# Minibinder design review: ribosome-binding factor A

The target was ribosome-binding factor A from Bacteroidales.

Target sequence: MENTRLNRIERLLQKELGDMFIHVSSTFKGTILSVSEVRISPDLSVAKAYISVFPQSQSEYVIETLKNSSRSIRYELGKRIKNQVRVIPELIFKLDETLDKLETIDRLLAIDRDAVNAAEENDSEPQKD

Starting binder: SLAEIILRLYKAVERNPNIIIKDIKKMKGDDPELKKTLKEFKKLRKKVKRRHRRYKKYVKRRNQ

The two are predicted to dock like this:
Amino acid sequence: MENTRLNRIERLLQKELGDMFIHVSSTFKGTILSVSEVRISPDLSVAKAYISVFPQSQSEYVIETLKNSSRSIRYELGKRIKNQVRVIPELIFKLDETLDKLETIDRLLAIDRDAVNAAEENDSEPQKD
Amino acid sequence: SLAEIILRLYKAVERNPNIIIKDIKKMKGDDPELKKTLKEFKKLRKKVKRRHRRYKKYVKRRNQ
């Protein structure tokens, strides 16, 4: 099934890019980066690699550096996976914004808590001013 | 529901830290700045897990 083949290639790319980036971490002093997900086009020509960066303040610097190094990274990737794929995809680096969802959670909690407070506003802890 | 959306967001946020910690274990060097950053990252992960657990309890009590 085509999805199974694409999934295997995505996991291969995620693993190999992740291993390559262990050595790149020395370029970004005090910064953790990881490949959280790879999505590949059905024709295998383009792969989007989602990069997790911590601390978050380093995110733009890391992504810009990876984008500027895209050809060099693709060359090294190709040497690692040459025998497992026929085409080495072009690499597009995207920032993984999963941690930004904490801010979304905080906003939604405020809404949910207000709804609960409104429903329980029967003076369960009254302030008789 | 809003509770289901919040629970899914917590689950998504927890997934990312687990991937990063697994990759860090492969590192062989002793970089003091990286170790400090990893300590901060682990604190964030524990905080998210605790907040998620508390919210699950809150939702369960509300639905009784």
């Amino acid at each position: 099934m085509e999805n199974t083949r694409l999934n295997r290639i995505e996991r291969l790319l995620q693993k190999e890019l992740g291993d390559m980036f262990i050595h790149v971490s020395s370029t970004f002093k005090g910064t953790i980066l990881s490949v959280s997900e790879v999505r590949i086009s059905p024709d295998l020509s383009v792969a989007k690699a989602y990069i997790s960066v911590f601390p978050q303040s380093q995110s733009e610097y890391v992504i810009e550096t990876l984008k500027n190094s895209s050809r060099s990274i693709r060359y090294e990737l190709g040497k690692r996976i040459k025998n497992q794929v026929r085409v080495i995809p072009e690499l597009i680096f995207k920032l993984d914004e999963t941690l930004d969802k904490l801010e979304t959670i905080d906003r939604l909690l405020a809404i949910d808590r207000d709804a609960v407070n409104a429903a329980e506003e029967n003076d369960s802890e009254p302030q008789k001013d | 529901s809003l509770a289901e959306i919040i629970l899914r967001l917590y689950k998504a946020v927890e997934r990312n830290p687990n991937i990063i910690i697994k990759d860090i274990k492969k590192m062989k060097g002793d970089d003091p700045e990286l170790k400090k950053t990893l300590k901060e990252f682990k604190k964030l992960r524990k905080k998210v897990k605790r907040r998620h657990r508390r919210y699950k309890k809150y939702v369960k009590r509300r639905n009784q």

All structures and outcomes here were computed, not measured, and real binding may differ.

## The target's long helix and the patch around its Asp19

In trial 1, swapping in Y55W+Y58F gave a weaker predicted binder than the starting design, which remained the template. On the binder's second helix, Trp55 kept tyrosine's contact with target Leu109 and reached target Val116, where Phe58 also settled. Meanwhile, binder Arg62 lost its salt bridge to target Asp112. That loss may have outweighed the extra packing, though neither change could be blamed alone.

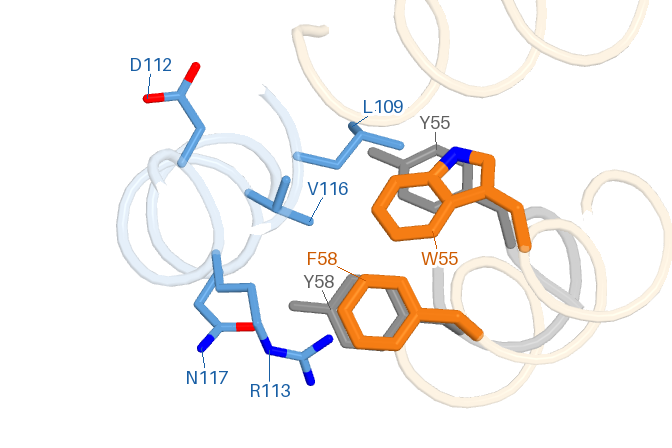
Y55W+Y58F near target Leu109, Asp112 and Val116, with old side chains in gray, new ones in orange and target residues in blue. Dashes in these pictures mark polar contacts in a single prediction; the discussion ignores those that don't recur across predictions.

When V13Q+Y58F was modelled in trial 2, it came out far behind the template. Val13, on the binder's first helix, had nestled against target Thr98, Lys101 and Leu102, and the variant could not be placed reliably. A longer, polar glutamine probably suited that largely nonpolar spot poorly, although Y58F may have contributed.

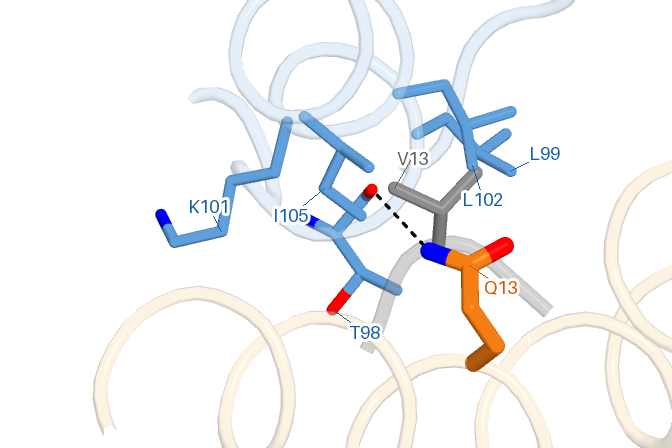
V13Q among target Thr98, Lys101 and Leu102.

Trial 3, K26R+D30N, was classed as affinity-enhancing in the prediction and became the template. On the binder's first helix, Arg26 did what lysine had done, pairing with target Asp19 and resting on target Ile22. Binder loop position 30 made no lasting target contact before or after. Arginine's broad guanidinium group may have engaged the carboxylate better, but the contacts did not reveal which change helped.

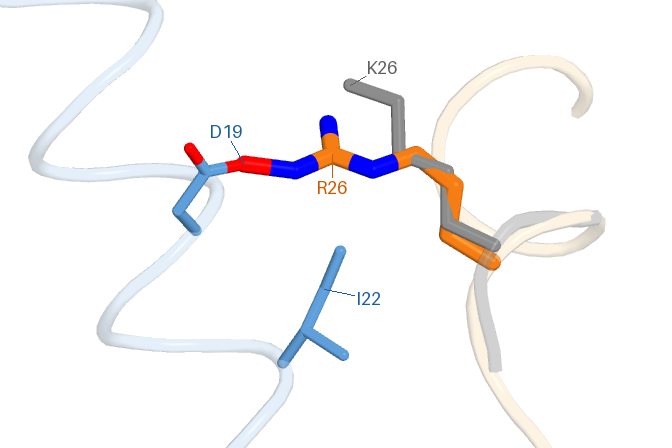
K26R beside target Asp19 and Ile22.

With L2W in trial 4, predicted binding went down sharply. Leu2, at the start of the binder's first helix, had lain against target Leu108, Ile111 and Asp112. With tryptophan there, no dependable complex emerged, perhaps because the indole was too bulky for this surface.

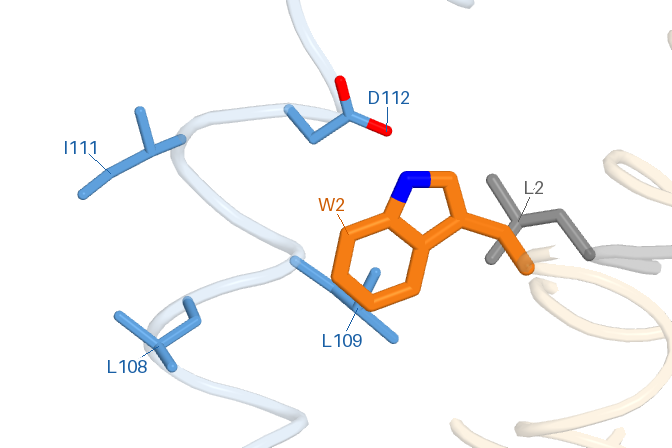
L2W next to target Leu108, Ile111 and Asp112.

## The target's strands and the polar contacts

Predicted binding after L38E, in trial 5, was about the same, and the template stayed as it was. Leu38, on the binder's second helix, had only grazed target Ile32, and glutamate found no regular partner. Elsewhere, binder Met27 gained contact with target Ser25 and Leu33, while binder Ile20 left target Ser34. Position 38 seemed peripheral enough to accept a charge.

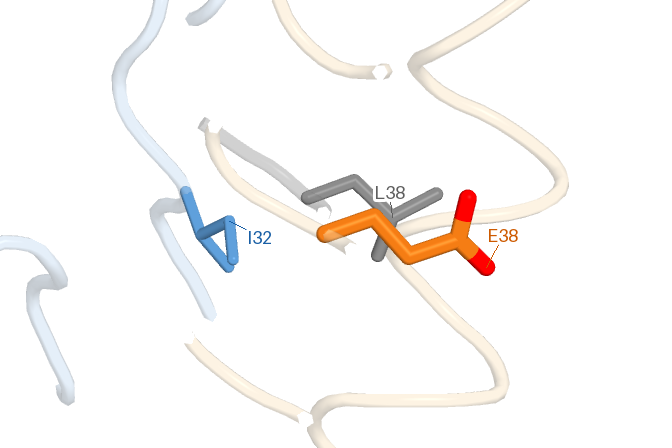
L38E near target Ile32.

When the binder carried I5L+F41W in trial 6, its predicted affinity fell. On the first helix, Leu5 sat against target Leu108, which isoleucine had merely brushed. On the second, Phe41 had spanned target Ile32 and Phe54, whereas Trp41 held only Phe54. Binder Ile20 again left target Ser34. The larger ring may have fitted the strands less well, but the two changes were not tested separately.

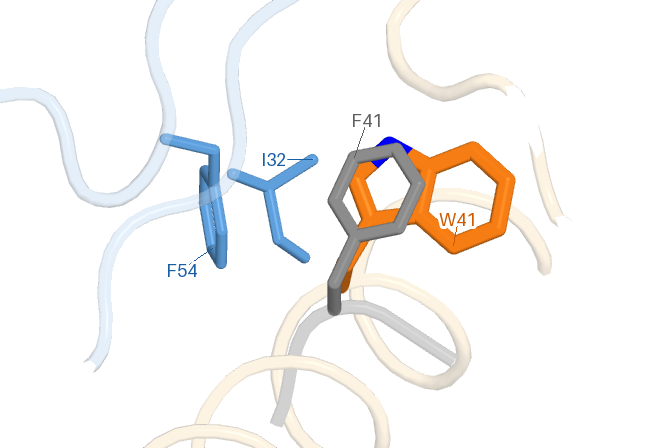
F41W beside target Ile32 and Phe54.

Swapping in R51V in trial 7 left a much weaker predicted binder. Arg51, on the binder's second helix, had formed a salt bridge with target Asp106. Valine instead leaned on target Leu102, Ile105 and Asp106, and the binder shifted. Its Leu44 reached target Leu99, and its Lys47 met target Leu102 and paired with target Glu103. On the first helix, however, Leu2, Leu9 and Tyr10 lost target Ile111, Thr104 and Ile105, respectively. The long, charged arginine had probably helped hold both helices in register.

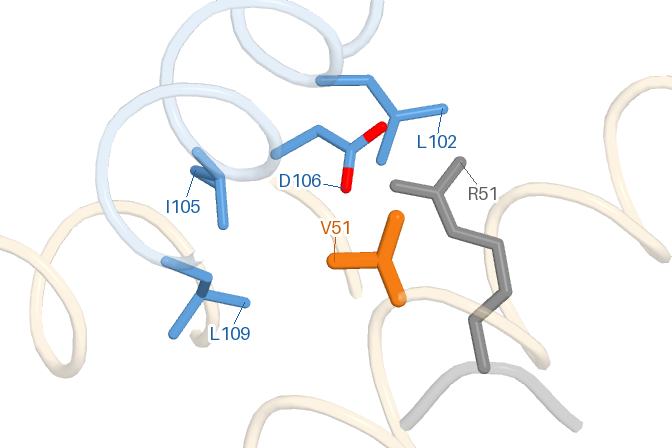
R51V with target Leu102, Ile105 and Asp106.

Modelled in trial 8, D23A came out far behind the template. Asp23, on the binder's first helix, had sat against target Ser34 and hydrogen-bonded to it, and the variant had no trustworthy placement. Alanine's methyl group cannot make that bond, which suggested that this polar contact helped locate the binder on the strands.

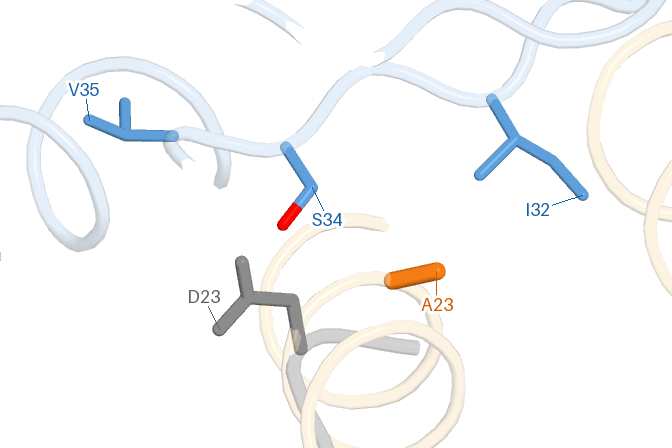
D23A, laid onto the earlier design's pose, near target Ile32, Ser34 and Val35.

## The binder's helical faces and connecting loop

The prediction classed trial 9, L2F+Y10F, as affinity-reducing. On the binder's first helix, Phe2 still touched target Leu108, Ile111 and Asp112, and Phe10 still touched target Ile105, so the contacts did not explain the decline. Together with trial 4, it hinted that position 2 preferred leucine to a ring, though losing the Tyr10 hydroxyl could also have mattered.

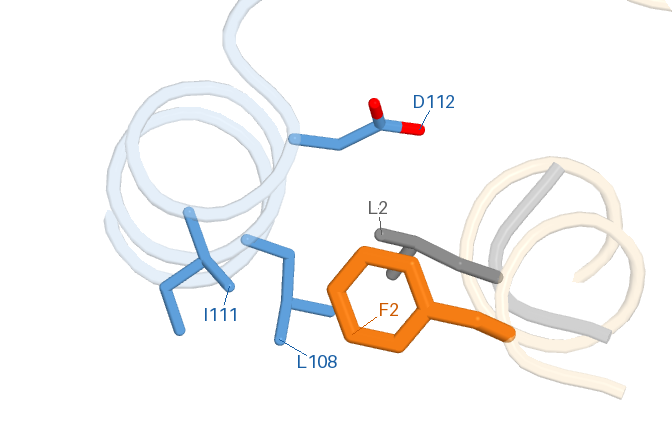
L2F against target Leu108, Ile111 and Asp112.

With L44M in trial 10, predicted binding stayed roughly put, and the change was not kept. Leu44, on the binder's second helix, had rested on target Phe54. Methionine preserved that contact and extended to target Leu99. The flexible nonpolar chain appeared to be an adequate substitute, but its added reach brought no clear benefit.

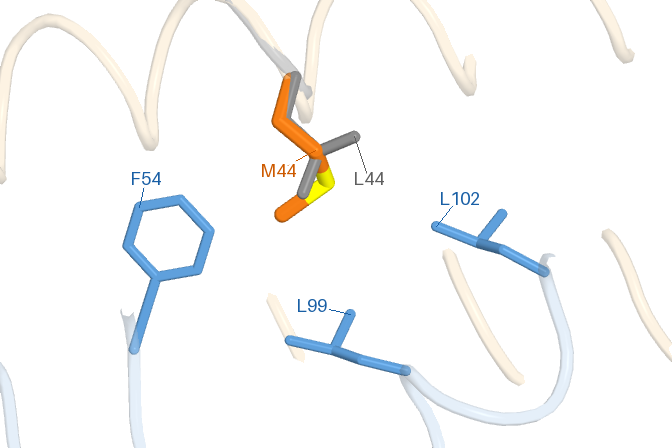
L44M among target Phe54, Leu99 and Leu102.

Computed binding after I19L+N30D, in trial 11, was much the same, so the template retained Ile19 and Asn30. On the binder's first helix, Leu19 lay on target Ser36 as isoleucine had, and loop position 30 still lacked a stable partner. Binder Asp31 gained a hydrogen bond to the backbone of target Gly30, while binder Ile20 lost target Ser34. Restoring Asp30 at no evident cost pointed to K26R as the useful change in trial 3, although I19L clouded the comparison.

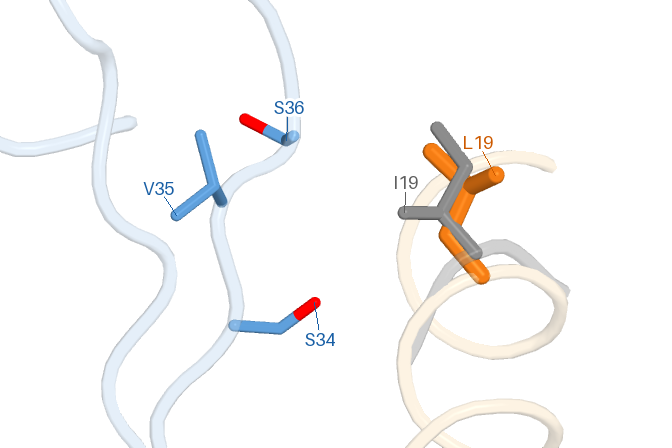
I19L alongside target Ser34, Val35 and Ser36.

When the binder carried D31N in trial 12, its expected affinity fell steeply. Asp31, in the binder's loop, had only skimmed target Lys29 and Gly30, yet the variant yielded no convincing bound arrangement. Such light contact did not explain the size of the loss. The negative charge may have attracted target Lys29 or steadied the loop.

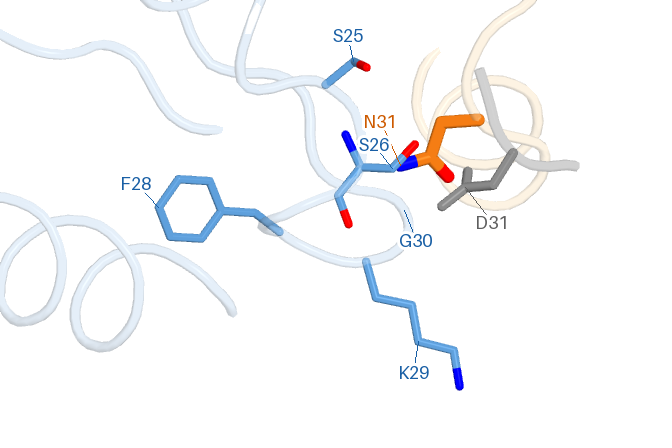
D31N, laid onto the earlier design's pose, near target Phe28, Lys29 and Gly30.

Swapping in Y55I in trial 13 made predicted binding far weaker. In this template, Tyr55 on the second helix had both covered target Leu109 and hydrogen-bonded to target Asp112. Isoleucine kept only the packing. Binder Asp31 and Ile20 altered their contacts just as in the neutral trial 11, so the missing ring and hydroxyl were the likelier cause.

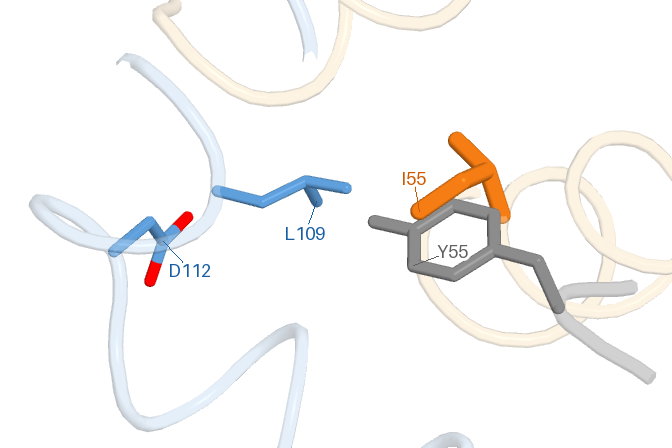
Y55I beside target Leu109 and Asp112.

When I24L was modelled in trial 14, it came out about level with the template and was not adopted. Either side chain reached from the binder's first helix to target Ile32, suggesting that nonpolar bulk mattered more than branching. Binder Ile20 again lost target Ser34 without apparent cost.

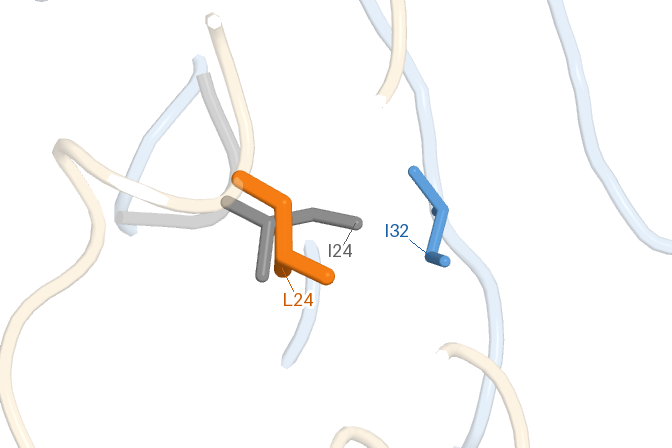
I24L next to target Ile32.

## The surface around target Thr98 and Leu99

Trial 15, P17L, was classed as affinity-enhancing in the prediction and became the template. Pro17, within the binder's first helix, had made no persistent target contact, whereas leucine reached target Leu99. Binder Ile20, Asp23 and Met27 also picked up target Phe54, Ile22 and Ile32, respectively. Binder Ile20 left target Ser34, and binder Thr37 gave up its packing and backbone hydrogen bond with target Gly30. Proline lacks the backbone NH that a regular helix uses, so leucine may have improved the helix as well as adding a nonpolar contact.

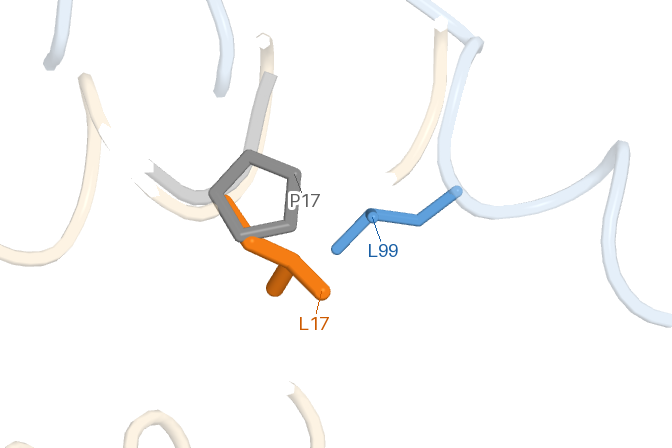
P17L near target Leu99.

With N16V in trial 16, predicted binding went up, and the change was kept. Asn16, on the binder's first helix, had hydrogen-bonded to target Ser52 and touched target Thr98. Valine gave up the bond and lay against both target Thr98 and Leu99. Binder Thr37 gained contact with target Phe54 as binder Ile20 lost it, and binder Asp23 kept its hydrogen bond to target Ser34 without the packing. Extending the nonpolar patch beside binder Leu17 was apparently worth more than the lost bond.

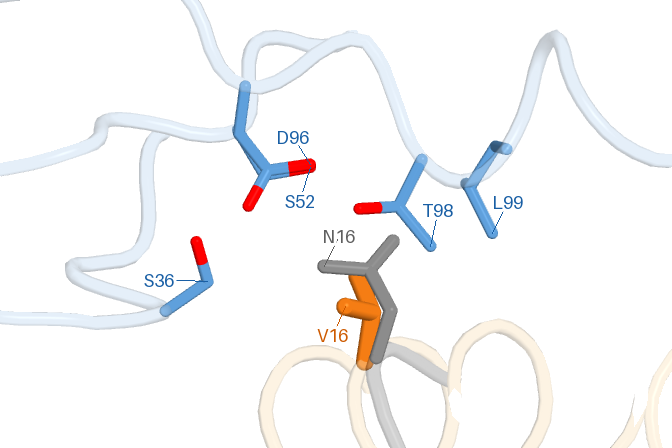
N16V among target Ser52, Thr98 and Leu99.

## The whole interface

The best design carried N16V+P17L+K26R+D30N. It was predicted to bind far better than the start, with a confidently modelled interface.

Final binder: SLAEIILRLYKAVERVLNIIIKDIKRMKGNDPELKKTLKEFKKLRKKVKRRHRRYKKYVKRRNQ

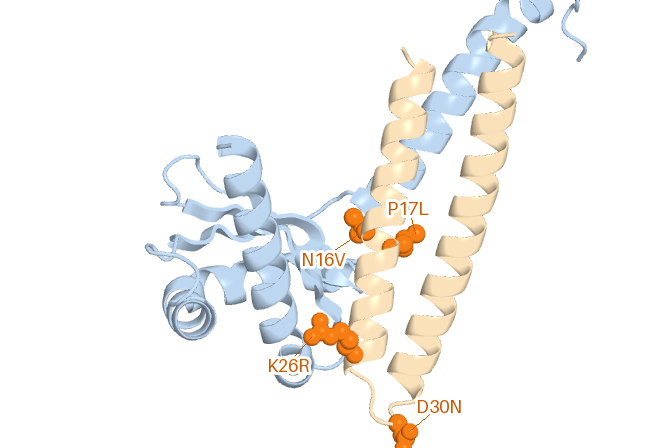
The whole final complex, with the target in pale blue, the binder in pale orange and side chains that differ from the start as orange spheres.

The predictions favored a largely nonpolar binder face covering two target surfaces. Along the target's helix from Thr98 to Asp112, it comprised binder Leu2, Ile6, Leu9, Tyr10, Val13, Leu44 and Tyr55, and it improved with aliphatic side chains at binder positions 16 and 17, facing target Leu99. Over the target's strands, including Ile32 and Phe54, it comprised binder Ile19, Ile20, Ile24, Met27, Leu34, Thr37 and Phe41. Similar nonpolar replacements at binder positions 19, 24 and 44 appeared tolerable but brought no gain.

Among polar contacts, the predictions favored binder Asp23 facing target Ser34, binder Arg51 facing target Asp106, and a basic residue, probably best as arginine, at binder position 26 facing target Asp19. They also favored keeping the binder's Asp31 and Tyr55. Binder Arg15 and Arg62 paired with target Glu37 and Asp112 in the final model, though neither was varied.

The clearest things to avoid were stripping the charge from binder positions 23, 31 or 51, placing tryptophan at 2, and placing isoleucine at 55. Glutamine at 13, phenylalanine at 2, 10 or 58, leucine at 5, and tryptophan at 41 or 55 were less certain liabilities, since each was predicted to weaken binding only as part of a pair.